# A helical minibinder against the ATP synthase epsilon chain

The target is the epsilon chain of ATP synthase from Acidobacteriota, a small subunit of the enzyme's central stalk. The binder, a helical protein of 74 residues, meets it at a site formed by several strands and their adjoining loops.

Target sequence: MPERIHLEVVTPERKVFEADVERVEVPGLDGELGILPGHTELVSLLKPAGLLTYHIGNDTGEMAISDGFVEVSADRVTVLANKATRPEDIDLPRALRTKEQAEQQMQRALADPDADIGRAAVELERASFEVQIAERSR

Starting binder sequence: DKRRRDFRRDYLLKKIRRAAKTLRRRHGVSPEEEKKFLRRLRDALEERGDDEESAKILFDDFQAFIKSVLERAQ

Structure prediction before any mutation:
């Protein structure tokens, strides 16, 4: 049995991370997906915001990712995300401003019967998660 | 004519093509449906050029395709 699977984390703009890992956990839209070498093939959408975790020996790595999909084959996992950022690299002042803006958009959406409340809620969830993860990485 | 190639665009298309094949094999997409979607995607890339906005739009389009397939397949 292979001990590692090739993980690739990419955005439409660039390849963010690539490594052979022993395990990766991705924030699937319908729940967390734990992927080991030899995993059944699948495609799944990702949550608006969530944490990708990977394991190499005794080391663990994390990335905050938003939207996108994961494609799994027997020897490869590709996470194609709209955004992928390590917790320590998140710009907290900017994340706080984005959350404030999303809160204002949500307030406006609640007051407007024609507004897309679902979209506003997703944006607020995404922004809140970035703040949470950035504050945690102290 | 005015075709442009960009290593970023080819890279994204490669990932999308792989995912589309897995969708076909595991999620009930017909070969004709896959081919039609990928042809539409390629044509859109050739018309739009190879900037970051075009890549993001194509990424979003493929996500919508995945969503429709997964909701249909249950």
């Amino acid at each position: 049995m292979p001990e590692r699977i090739h993980l690739e984390v990419v955005t439409p703009e660039r390849k963010v991370f690539e490594a052979d890992v022993e395990r990766v956990e991705v924030p699937g839209l319908d729940g967390e997906l734990g992927i080991l070498p030899g995993h059944t093939e699948l495609v799944s959408l990702l949550k608006p915001a969530g944490l990708l975790t990977y394991h190499i020996g005794n080391d663990t790595g994390e990335m905050a990712i938003s939207d996108g999909f994961v494609e799994v084959s027997a020897d490869r996992v590709t996470v194609l995300a709209n955004k992928a950022t390590r917790p320590e690299d998140i710009d907290l002042p900017r994340a706080l401003r984005t959350k404030e803006q999303a809160e204002q958009q949500m307030q406006r959406a609640l007051a407007d019967p024609d507004a897309d409340i679902g979209r506003a809620a997703v944006e607020l969830e995404r922004a809140s998660f970035e703040v949470q993860i950035a504050e945690r990485s102290r | 004519d005015k075709r442009r190639r960009d290593f970023r665009r080819d890279y994204l298309l490669k990932k999308i093509r792989r995912a589309a094949k897995t969708l076909r094999r595991r999620h009930g997409v017909s070969p004709e449906e896959e081919k039609k979607f990928l042809r539409r995607l390629r044509d859109a890339l050739e018309e739009r050029g190879d900037d970051e906005e075009s890549a993001k739009i194509l990424f979003d389009d493929f996500q919508a395709f995945i969503k429709s397939v997964l909701e249909r397949a249950q």

Nothing here rests on binding measurements; all structures and outcomes are predicted.

The site contains the nonpolar target residues V10, P12, V43, L45, F69 and L80, along with charged ones such as E8, E13, E41, E71 and R76. The binder faces it mainly with helices 1 and 3. Each round tests a mutation against the baseline, meaning the best design so far.

## Helix 1 near target E41

The first round changes R to N at position 25, and with this mutation in place the binder plausibly binds the target about as well as before. Binder R25 forms a salt bridge with target E41, whereas the shorter, neutral asparagine only grazes it. The charge pair therefore appears dispensable, although the mutation brings no advantage and the starting design remains the baseline.

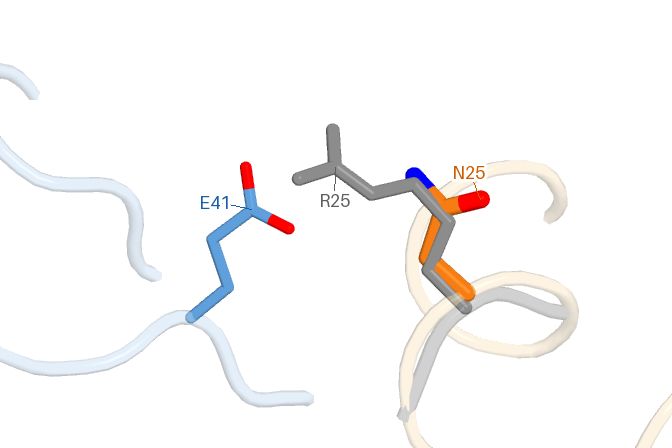
R to N at position 25 beside target E41, with the old side chain in gray, the new one in orange and target residues in blue. In every panel, a dashed line is a polar contact in that particular model; a bond that most other predictions lack is treated as absent in the text.

Round 2 changes T to G at position 22, and predicted binding falls far below the baseline. Binder T22 lies against target E41, L42 and V43 and hydrogen bonds to E71. Glycine retains only a faint contact with V43, and the hydrogen bond from binder H27 to the V43 backbone also disappears. The loss probably reflects both the missing side chain and glycine's tendency to loosen a helix. T22 is kept.

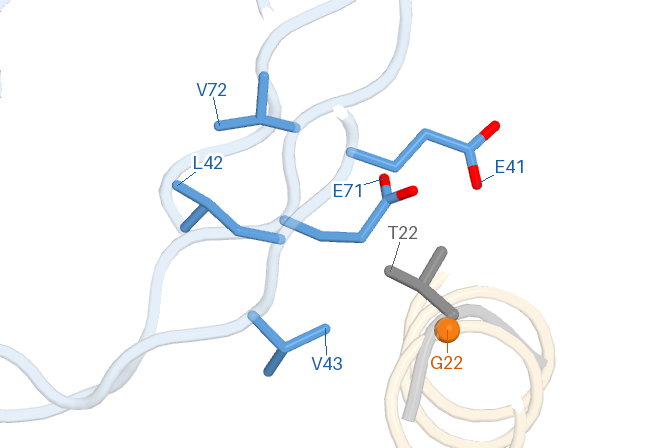
T to G at position 22, with target E41, L42, V43, E71 and V72.

Following R to A at position 25 in round 3, the binder is predicted to bind more weakly. Alanine gives up the salt bridge and makes no stable contact with the target. Elsewhere, binder R18 gains contact with target E71, while binder R8 leaves target E13. Since asparagine is tolerated without the bridge, lost charge alone cannot explain the result; some polar character or reach toward E41 may be what matters. R25 stays.

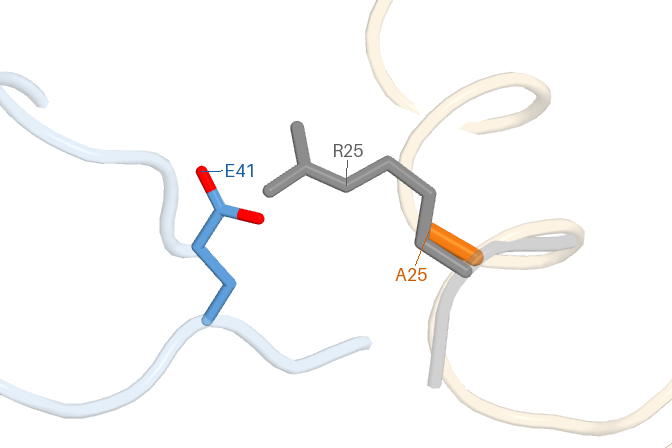
R to A at position 25, with target E41.

## The nonpolar surface from target P12 to V43

With A changed to T at position 55 in round 4, the binder's predicted affinity is about the same. Binder A55, on helix 3, only brushes target P12. The larger threonine rests against the proline ring, and binder R18 again picks up target E71. The added contact may be offset by threonine's poorer fit to a helix, and the mutation is not retained.

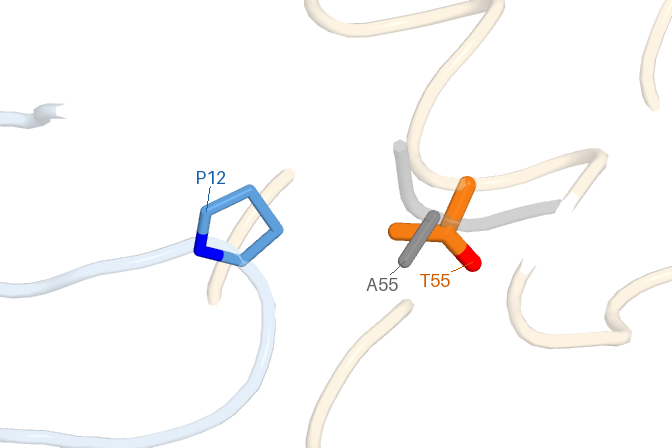
A to T at position 55, with target P12.

Round 5 changes L to F at position 23, and modelled binding is down on the baseline. Both side chains contact target V43. With phenylalanine, however, binder L12 loses target L80 and binder K15 loses target T78, while binder Q63 gains target F69. These scattered changes suggest that the bulkier ring shifts how helix 1 sits on the strands. Leucine is kept.

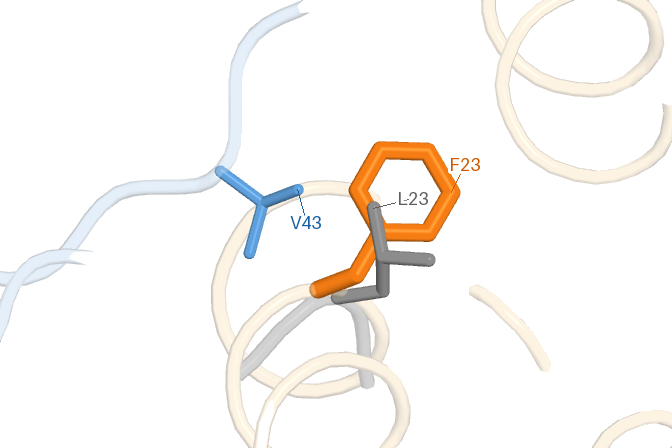
L to F at position 23, with target V43.

After F is changed to L at position 62 in round 6, weaker binding is predicted. This helix 3 position faces target F69, which leucine still reaches, and the only contact lost is that of binder R8 with target E13. A short, branched side chain may fit the space beside F69 less well, though the contacts do not establish this. The baseline is unchanged.

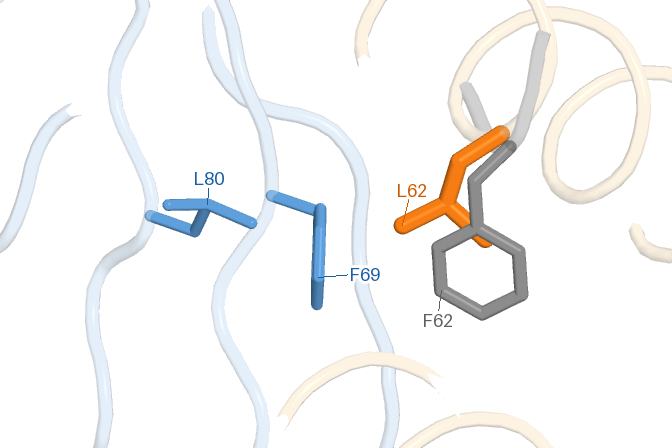
F to L at position 62, with target F69 and L80.

With F changed to M at position 62 in round 7, the binder plausibly binds the target better. Methionine also lies against target F69, while binder L12 loses target L80 and binder A19 loses F69, so additional contacts do not account for the gain. All three residues tried here are hydrophobic, which points to shape: a flexible, unbranched chain may settle against F69 more comfortably than a ring or a branch. M62 is carried forward in the new baseline.

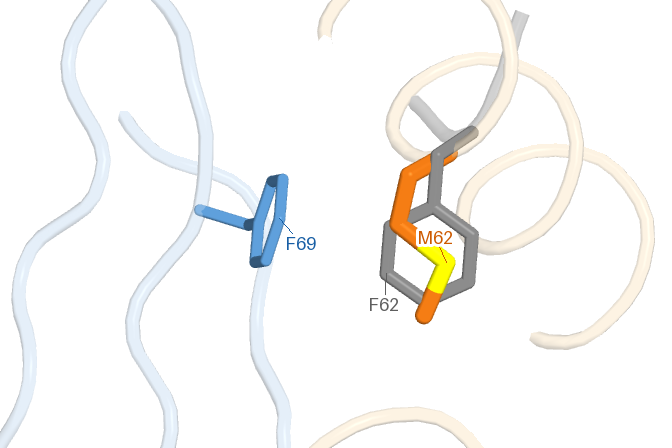
F to M at position 62, with target F69.

## Helix 1 over target E41, V43 and E71

Round 8 changes R to A at position 26, and predicted binding drops below the baseline. In that baseline, binder R26 both lies along target E41 and forms a salt bridge with it; alanine merely skims E41 and L42. Binder T22 trades its contacts with those two residues for closer packing on target E71, and binder K15 loses target T78. A new hydrogen bond from binder Q63 to the target G68 backbone evidently does not compensate. The long, positive side chain seems to help hold this end of the helix, and it stays.

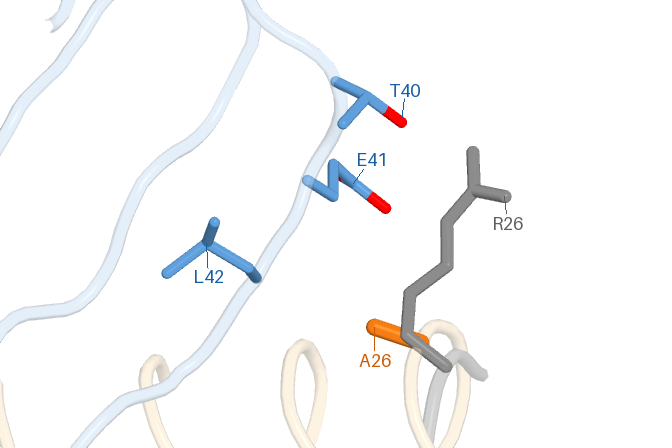
R to A at position 26, with target T40, E41 and L42.

Following A to R at position 19 in round 9, the binder is expected to bind far more weakly. Binder A19 sits against target E71, so a positive charge might seem a natural partner, but the variant has no reliably predicted placement on the target. The likely explanation is that the helix passes too close to the strands to accommodate a long side chain. Alanine remains.

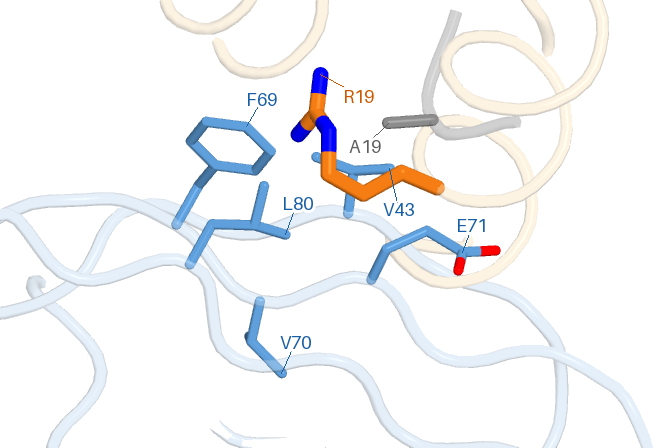
A to R at position 19, with the variant laid onto the earlier design's pose and target V43, F69, V70, E71 and L80 drawn.

With L changed to F at position 23 in round 10, now alongside M62, the binder plausibly binds much worse. The ring again contacts target V43, but binder H27 loses its packing there, K56 loses its hydrogen bond to target N82, and F59 loses target F69. New contacts from binder T22, R26 and Q63 accompany these losses. As in round 5, the extra bulk appears to disturb distant parts of the interface, and L23 is retained.

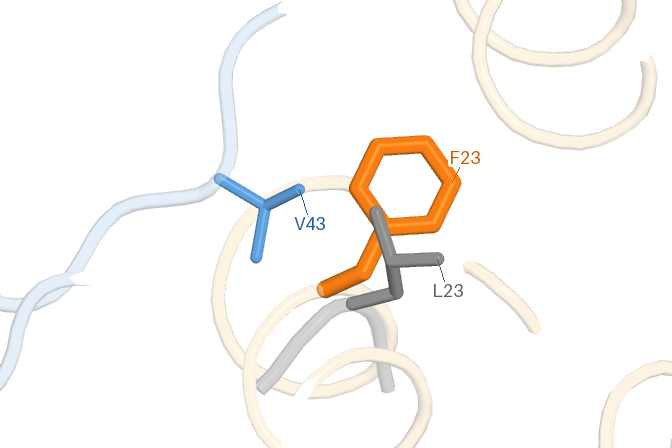
L to F at position 23 in the M62 background, with target V43.

## The target strand carrying E8 and V10

Round 11 changes Y to W at position 11, and computed binding is roughly level with the baseline. Binder Y11 hydrogen bonds to target E8 and lies across target V10 and K15. Tryptophan keeps the latter contacts and adds target R14 but forfeits the hydrogen bond, while the binder's own K15 gains target V10. Broader packing seems to balance the lost polar interaction. Tyrosine stays.

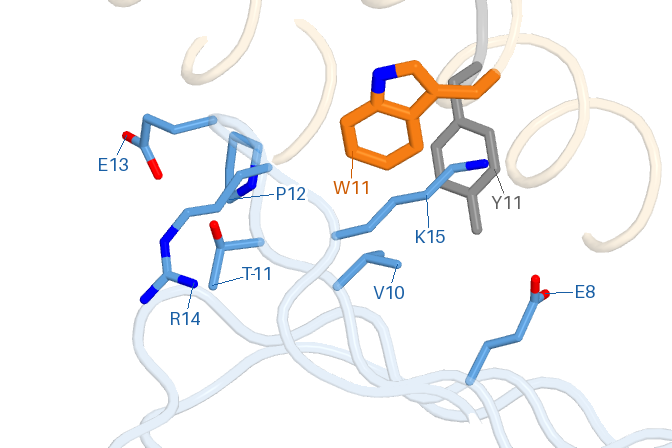
Y to W at position 11, with target E8, V10, T11, P12, E13, R14 and K15.

## The surface around target G68, F69 and V43

Following Q to D at position 63 in round 12, predicted binding is much weaker. Both residues touch target G68. Binder R8 loses target E13, H27 loses its packing on target V43, and K56 loses its bond to target N82, although binder R26 and F59 gain contacts with the target E41 backbone and T11, respectively. Aspartate places a negative charge near target D67 and is less suited to a helix than glutamine; either could contribute. Q63 is kept.

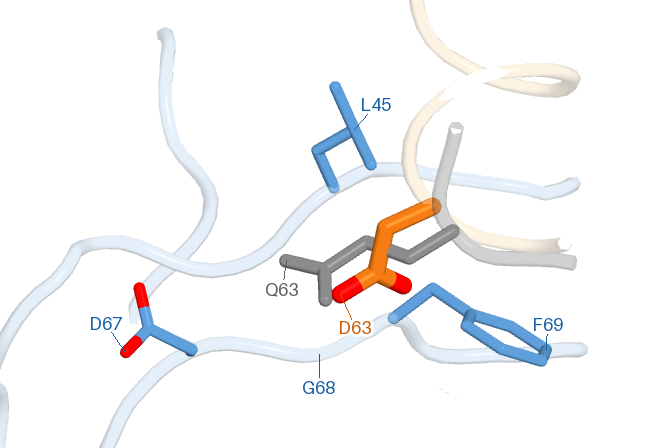
Q to D at position 63, with target L45, D67, G68 and F69.

With I changed to L at position 66 in round 13, the modelled binder binds far less well. Binder I66 spans target V43, L45 and F69. Leucine has the same atoms but branches farther from the backbone, and it misses L45; the bond between binder K56 and target N82 is lost as well. This patch appears to select for shape as well as hydrophobicity, and isoleucine remains.

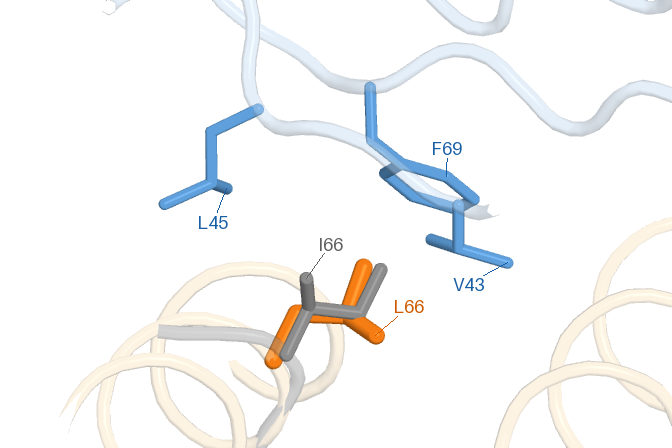
I to L at position 66, with target V43, L45 and F69.

Round 14 changes L to Y at position 23, and expected binding is sharply down on the baseline. Leucine rests on target V43, whereas the tyrosine variant yields no dependable binding arrangement from which to read contacts. Together with both phenylalanine results, this suggests that an aromatic ring is too bulky here. The baseline keeps L23.

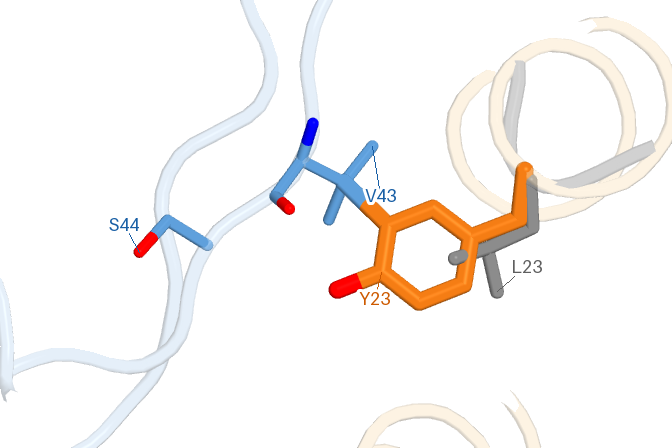
L to Y at position 23, with target V43 and S44.

After F is changed to W at position 59 in round 15, the binder is predicted to bind far more weakly. Binder F59 nestles among target P12, G68, F69, L80, A81 and N82, and with tryptophan the binder's position on the target becomes uncertain. The larger double ring probably overfills a space that phenylalanine already suits. F59 stays.

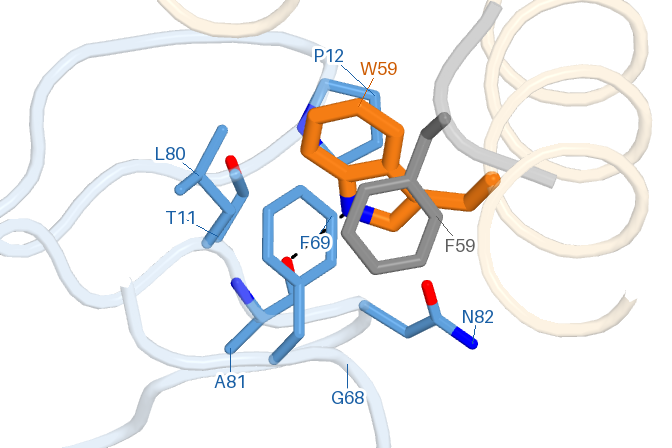
F to W at position 59, with target T11, P12, G68, F69, L80, A81 and N82.

## Helix 1 beside target R76 and E13

With R changed to K at position 18 in round 16, the binder plausibly binds about equally well. In the baseline, binder R18 hydrogen bonds to target T78 and lies against target R76 despite their like charges. Lysine instead contacts target E71 and hydrogen bonds to S73, while remaining near R76. One set of polar contacts seems to substitute for another, and the mutation is not adopted.

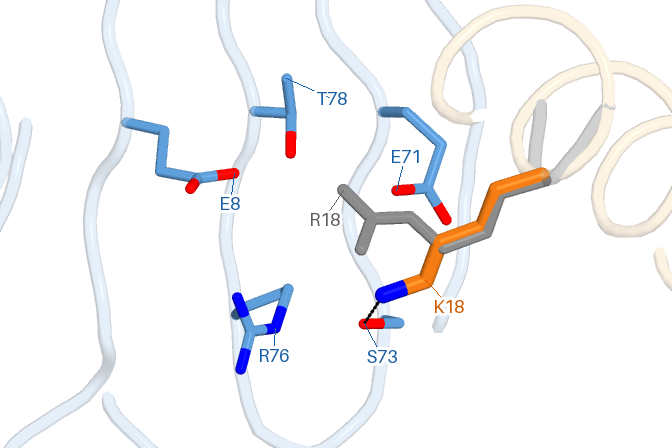
R to K at position 18, with target E8, E71, S73, R76 and T78.

Round 17 changes R to Y at position 18, and predicted binding stays close to the baseline. Tyrosine rests on target R76 without the charge repulsion, but the hydrogen bond to T78 is gone and binder F59 loses target F69. These effects may cancel, or the position may simply contribute little, as the lysine result also allows. R18 remains.

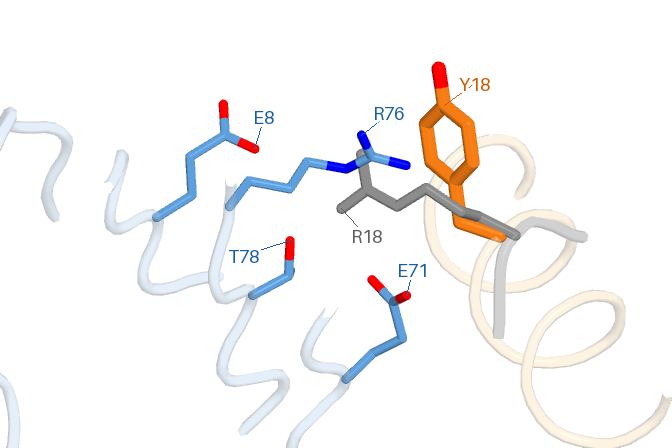
R to Y at position 18, with target E8, E71, R76 and T78.

Following R to M at position 8 in round 18, the binder is predicted to bind more strongly. Binder R8 lies against target P12 and E13 without forming a salt bridge. Methionine contacts target E13 and R14, while binder L12 takes up P12 and binder Q63 leaves target G68. A neutral, flexible chain may suit the nonpolar portions of these charged side chains and avoid repulsion from R14. M8 is carried forward.

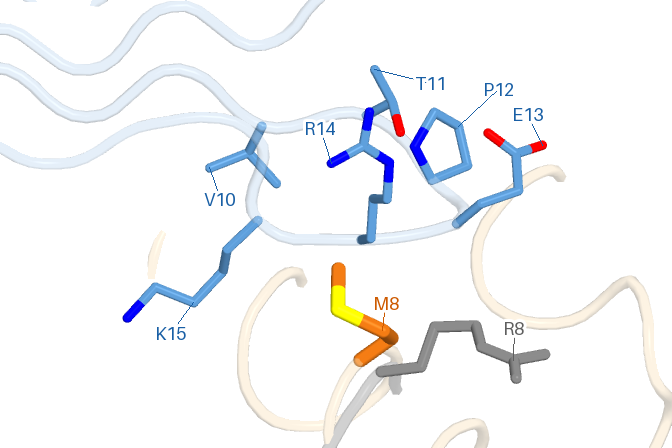
R to M at position 8, with target V10, T11, P12, E13, R14 and K15.

## The resulting interface

The best design overall combines F to M at position 62 with R to M at position 8. It is predicted to bind far better than the starting design, and its interface is modelled with confidence.

Final binder sequence: DKRRRDFMRDYLLKKIRRAAKTLRRRHGVSPEEEKKFLRRLRDALEERGDDEESAKILFDDMQAFIKSVLERAQ

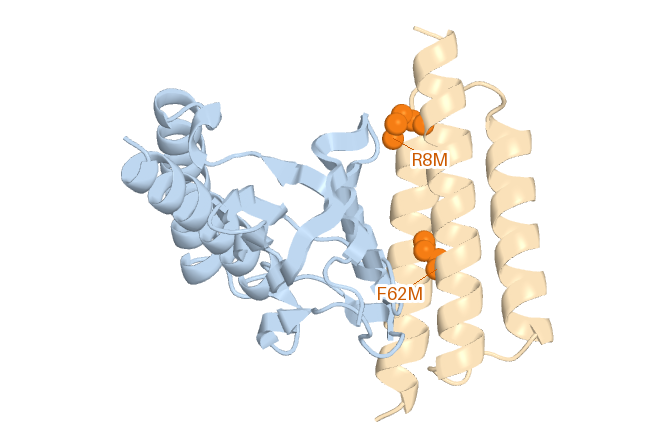
The whole final complex, with the target in pale blue, the binder in pale orange and the side chains that differ from the start as orange spheres.

The predictions favor a closely fitted nonpolar center. On the binder, this means phenylalanine at 59 between target P12, F69 and L80, methionine at 62 against F69, isoleucine at 66 reaching L45, and leucine at 23 on V43. Helix 1 does best with a small residue at 19, threonine at 22 to bond with target E71, arginine at 26 near E41, and methionine at 8 beside E13 and R14.

There is more latitude elsewhere on the binder. Position 11 accepts tyrosine or tryptophan, 18 accepts arginine, lysine or tyrosine, 25 accepts arginine or asparagine, and 55 accepts alanine or threonine. The predictions argue against added bulk at 19, 23 and 59, leucine at 62 or 66, glycine at 22, alanine at 25 or 26, and aspartate at 63.